The target is a MurR/RpiR family transcriptional regulator from an uncultured Catenibacterium species.

Target sequence: MDFTFAQLSSFNETEAYIYNYVMQNKNQVLEESIRELANHVHVSTATIMRFCKKIGCSGFTEFKYKLKESLAVETYEQQFTEFSFGEFMKHVNTHKYSESIQKAGKLIKDADSFYILGLGPFGGIAKYMSHSFTQIGYYCYKLVAENP

Starting minibinder: MSSEELRKLLLRLAARLGREFPELREFAEEMAKKAKGATPRELVQSMRALGVPGVEFGFFLYYYLAREKGVASEEEIERVYNEWKAELKKALRQ

Every structure and binding verdict here is a computed prediction, not a measurement.

## Design 1

Problem: Binder E23 hydrogen-bonds to target S100, while F60, in the binder's third helix, rests against target F88, V92, Y97 and I101. Is E23D/F60K predicted to be the better binder?

Solution: No, it is predicted comparable, so the start remains the incumbent. D23 hydrogen-bonds to target S98 and S100. K60 loses target Y97 but keeps the other neighbors, perhaps because lysine's long hydrocarbon stem partly replaces the ring.

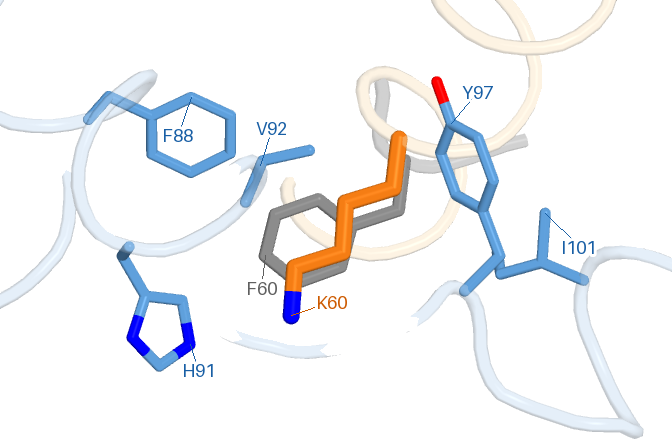
F60K beside target F88, V92, Y97 and I101, with the old side chain gray, the new one orange and target residues blue. Dashes in these pictures mark polar contacts in a single prediction; some don't hold up in repeat predictions, and the text doesn't count them.

## Design 2

Problem: Binder V55 touches target F80 and I125, and binder E78 lies against target F85. Should we expect V55L/E78Y to boost binding?

Solution: No, expect a decline. L55 additionally reaches target M129 and Y78 stays on target F85, but binder Y81 loses target S84. The larger side chains may crowd an already snug fit.

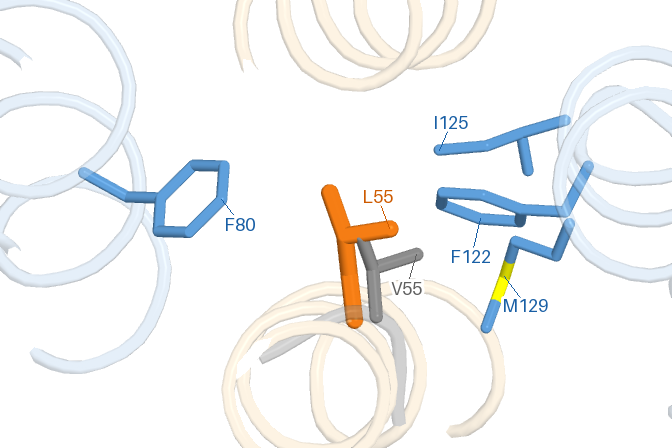
V55L among target F80, F122, I125 and M129.

## Design 3

Problem: Binder M1 has no steady contact. Binder Y62 meets target S132, F133 and I136, and binder K69 touches target Y138 and hydrogen-bonds to the target's I136 backbone. Is a colleague right to expect poorer binding from M1I/Y62Q/K69V?

Solution: Yes, it is predicted far worse, with no reliable placement on the target. Losing both an aromatic ring and a hydrogen bond around target I136 plausibly removes an anchor.

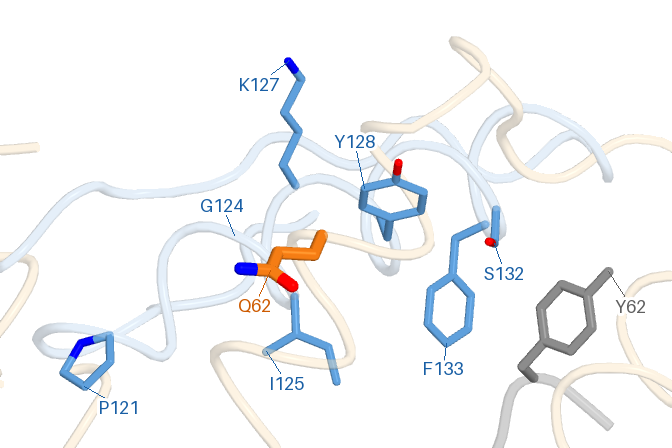
Y62Q, laid onto the earlier pose, near target Y128, S132 and F133.

## Design 4

Problem: In the binder's fourth helix, K85 touches target T81 and hydrogen-bonds to the target's F83 backbone, while A91 sits against target P121 and F122. Is K85I/A91G predicted to bind better?

Solution: Yes, and it becomes the incumbent. I85 contacts target F80 and T81, while G91 only grazes target P121. Binder V52 gains target F122, and binder Y81 gains target F83. Nonpolar packing may be worth more here than the lost hydrogen bond, though either change could be responsible.

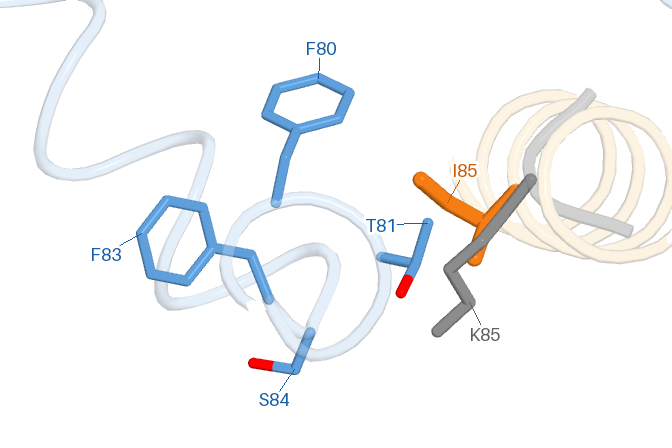
K85I beside target F80, T81, F83 and S84.

## Design 5

Problem: Binder Y63 touches target M89, binder Y64 meets target I101 and Q102, and binder K69 holds target I136 and Y138. Should Y63S/Y64F/K69G boost predicted binding?

Solution: No, expect a steep decline, with no trustworthy pose. Serine and glycine strip away contact surface, and glycine can loosen a helix. Both designs replacing K69 lose their pose, which suggests it matters without isolating it.

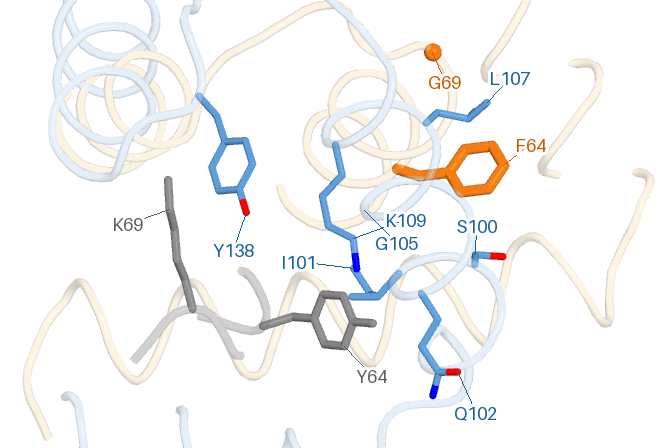
Y64F and K69G, laid onto the earlier pose, near target I101, Q102, K109 and Y138.

## Design 6

Problem: Binder E23 bonds to target S100, binder F60 occupies the patch around target F88, and binder E78 touches target F85. Is E23D/F60P/E78K predicted to bind more poorly than the incumbent?

Solution: Yes, far more poorly, and the pose shifts. K78 keeps target F85, but D23 has no steady partner, P60 loses target V92, and binder R48's salt bridge to target E77 disappears. Proline is the likeliest cause, since it interrupts a helix's backbone hydrogen bonding.

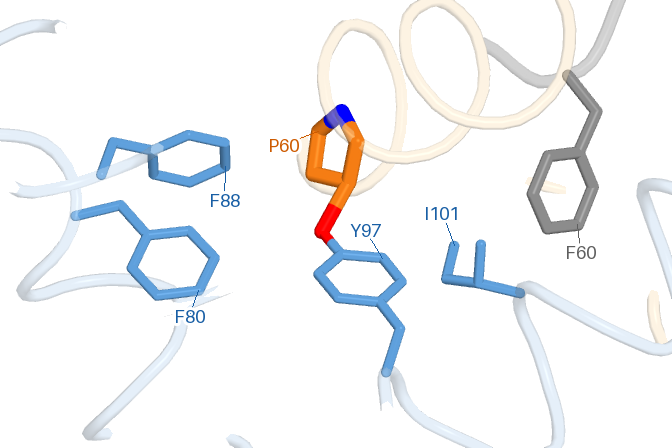
F60P near target F88, Y97 and I101, with the old binder laid onto the new pose.

## Design 7

Problem: Binder R48 forms a salt bridge with target E77, binder Y64 touches target I101 and Q102, and binder E83 meets target Y128. Is R48D/Y64L/E83I the better predicted binder?

Solution: No, it is predicted worse. L64 and I83 keep their neighbors, but D48 makes no steady contact. Replacing a long, positive side chain with a short, negative one near target E77 probably hurts.

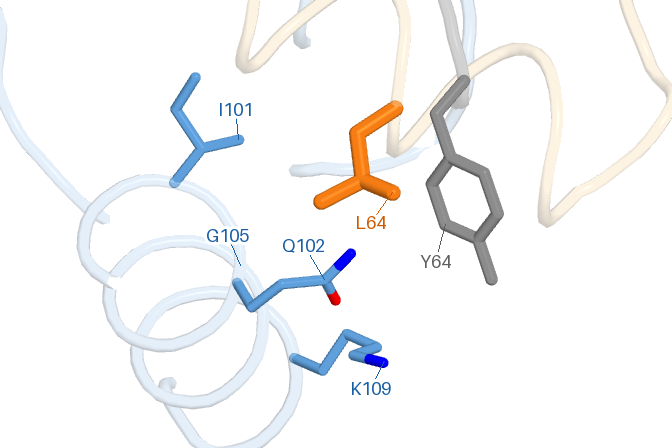
Y64L beside target I101, Q102, G105 and K109.

## Design 8

Problem: Binder E23 bonds to target S100, binder G51 just brushes target F122, and binder Y64 lies against target I101 and Q102. Should we expect a boost from E23D/G51A/Y64K?

Solution: Yes, a boost is likely, and this becomes the incumbent. D23 touches target Y97 and bonds to both the side chain and backbone of target S100, despite the like charge of target E99 nearby. A51 settles against target F122, and K64 hydrogen-bonds to target Q102. Alanine also stabilizes helices better than glycine. Any of these could help, though E23D brought no predicted gain with its earlier partners.

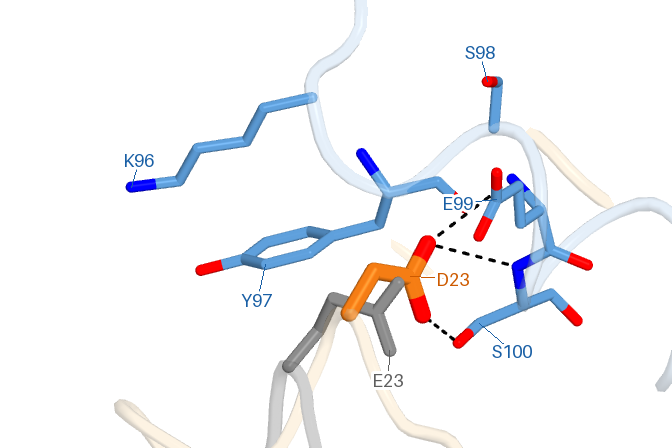
E23D beside target Y97, S98, E99 and S100.

## Design 9

Problem: Binder V52 touches target Y76, E77 and F80. Binder F60 now meets target F88, H91, V92, H95 and I101, and binder E87 meets target I125 and Y128. Is it fair to expect poorer binding from V52I/F60Y/E87R?

Solution: Yes, it is predicted worse. R87 keeps its neighbors, but I52 loses target Y76. Y60 trades target F88, H91 and H95 for target M89 and a hydrogen bond to target N93. The added hydroxyl may pull the ring out of its seat.

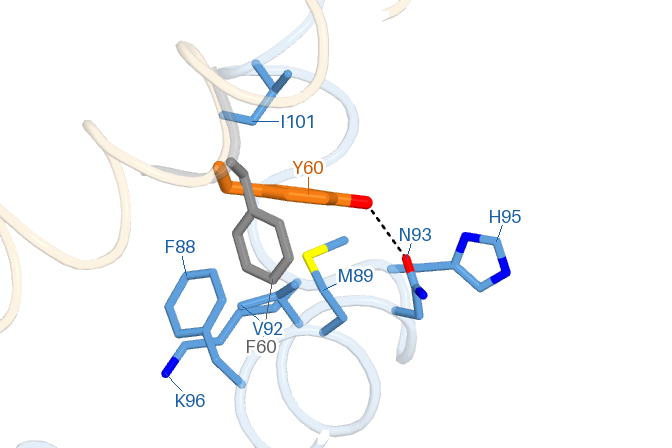
F60Y among target F88, M89, V92, N93 and I101.

## Design 10

Problem: Binder S3 touches target P148, binder F59 meets target F85 and F88, and binder F60 sits between target F88 and I101. Is S3K/F59M/F60N predicted to bind better?

Solution: No, it is predicted comparable, and the incumbent stays. K3 adds a hydrogen bond to the target's P148 backbone, M59 keeps only target F88, and N60 retains target F88, H95 and I101. Either the rings are dispensable or the new bond offsets their loss.

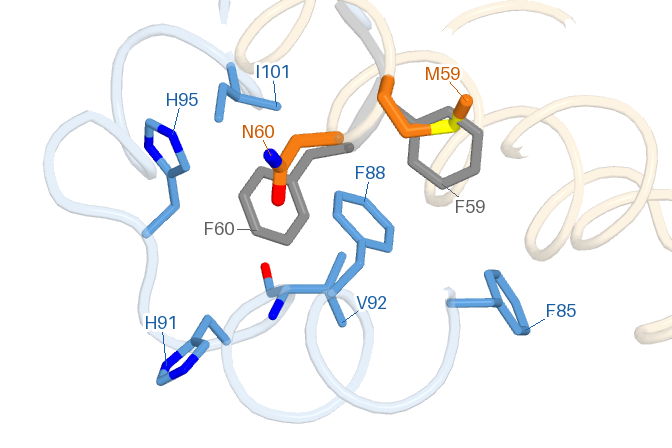
F59M and F60N near target F85, F88, H95 and I101.

## Design 11

Problem: Binder S2 skims target P148, binder E83 touches target Y128, and binder L92 meets target E77 and F122. Should we expect S2V/E83I/L92R to boost binding?

Solution: No, expect a decline. V2 has no steady contact, and I83 stays on target Y128. R92 keeps target F122 but loses target E77 instead of forming a salt bridge. Leucine may fit better, although E83I is also common to this decline and design 7's.

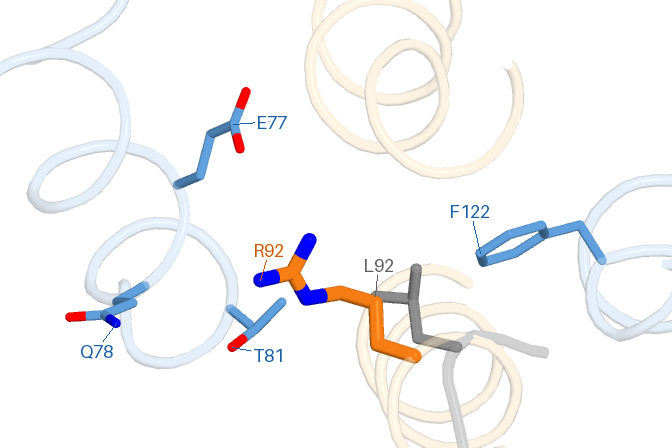
L92R near target E77, T81 and F122, with the old binder laid onto the new pose.

## Design 12

Problem: Binder M47 touches target L119, binder F59 meets target F85 and F88, and binder E87 meets target I125 and Y128. Is M47Q/F59L/E87Y predicted to bind more poorly?

Solution: No, predicted binding is comparable, and the incumbent stays. Q47 adds target F122 and a hydrogen bond to target N147, Y87 adds target G124, and L59 loses target F85. Gains and losses may cancel.

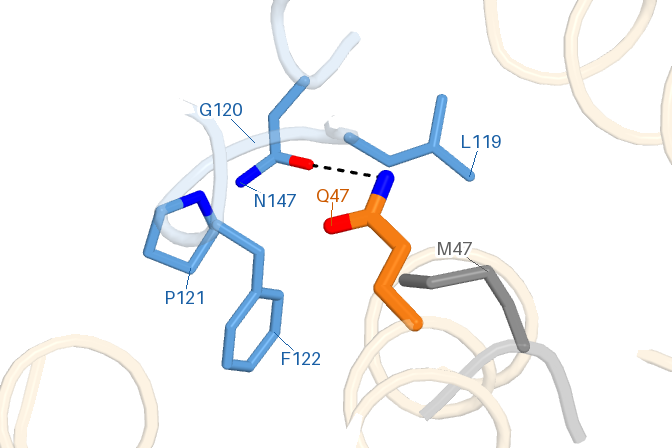
M47Q beside target L119, F122 and N147.

## Design 13

Problem: Binder M1 lightly brushes target L119 and A145 through P148, while binder D23 touches target Y97 and hydrogen-bonds to target S100. Is M1K/D23E the better predicted binder?

Solution: No, it is predicted far worse. K1 only grazes target P148, E23 has no steady contact, and binder F21 and L24 lose target K103 and Y97, respectively. Glutamate may be too long for the arrangement aspartate adopts here. Earlier incumbents accommodate E23, however, and M1K could share the blame.

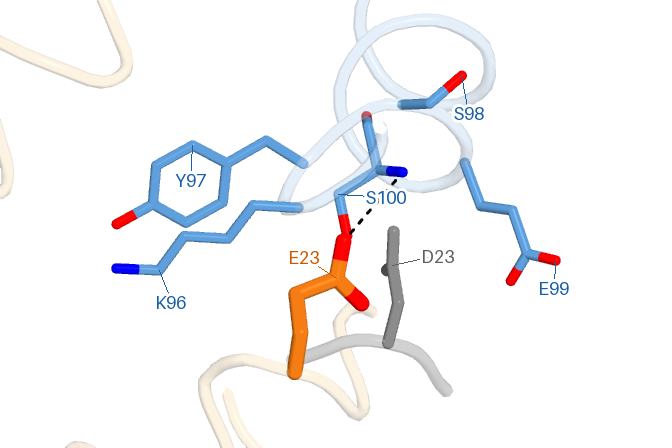
D23E beside target Y97, S98, E99 and S100.

## Design 14

Problem: Binder A51 rests on target F122, and binder E68 forms a salt bridge with target K109. Should A51P/E68W boost predicted binding?

Solution: No, expect a large decline. P51 still touches target F122, and W68 lies against target K109 and Y138, but the salt bridge is gone. That loss, or proline straining the binder's third helix, could explain the drop.

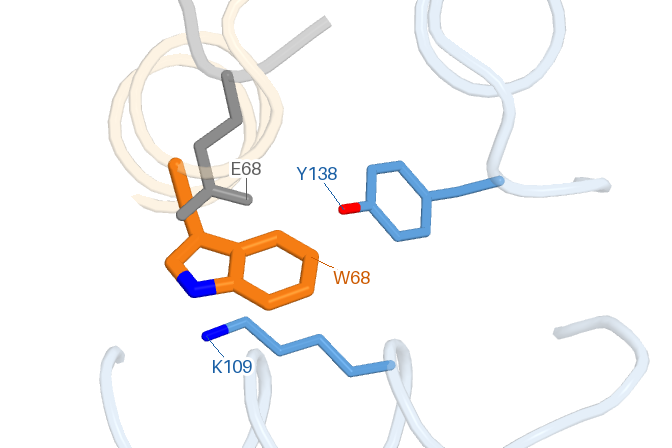
E68W beside target K109 and Y138.

## Design 15

Problem: Binder R48 now leans on target F122, while binder E56 hydrogen-bonds to target Y76 and touches target F80 and F88. Is a colleague right to expect poorer binding from R48I/E56D?

Solution: Yes, it is predicted worse. I48 touches target Y76 and F122. D56 abandons glutamate's partners for a salt bridge with target K96 and a hydrogen bond to target Y97, and binder I85 and L88 both lose target T81. The new polar links apparently fail to repay the lost packing.

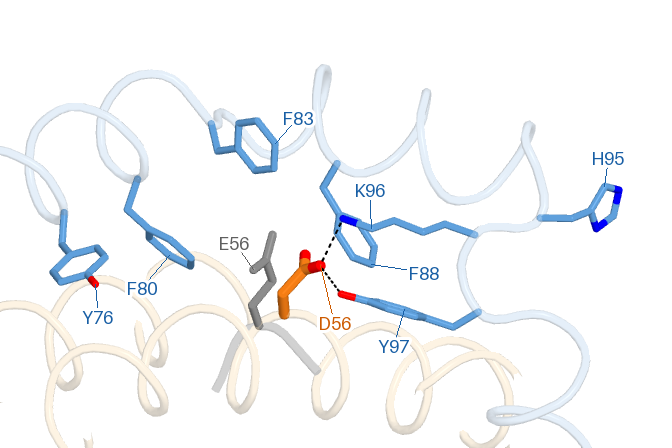
E56D among target Y76, F80, F88, K96 and Y97.

## What the target wants

The best is design 8, which carries E23D/G51A/Y64K/K85I/A91G and is predicted to bind far better than the start.

Final sequence: MSSEELRKLLLRLAARLGREFPDLREFAEEMAKKAKGATPRELVQSMRALAVPGVEFGFFLYYKLAREKGVASEEEIERVYNEWIAELKKGLRQ

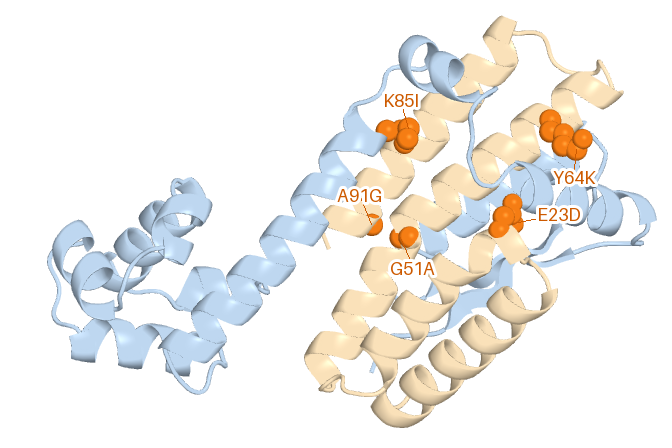
The final complex, with the target pale blue, the binder pale orange and changed side chains as orange spheres.

The predictions favor a largely hydrophobic face on the binder's third and fourth helices. Binder F57, L61, Y62, L65, Y81, W84 and L88 supply much of it, though of these only Y62 is ever changed. Compact nonpolar side chains appear to suit binder position 51, against target F122, and position 85, against target F80 and T81.

Around that face, the predictions favor polar side chains of matching reach: binder D23 for target S100, E56 for target Y76, K64 for target Q102, E68 for target K109, and K69 for the target's I136 backbone. Binder positions 47, 59 and 60 accept some substitutions without a predicted gain.

They disfavor proline in the third helix, stripping side chains from binder positions 62, 63 and 69, and replacing binder R48. Extra bulk or a new hydrogen bond does not guarantee a predicted improvement. Because every design combines changes, each single-position preference remains an inference.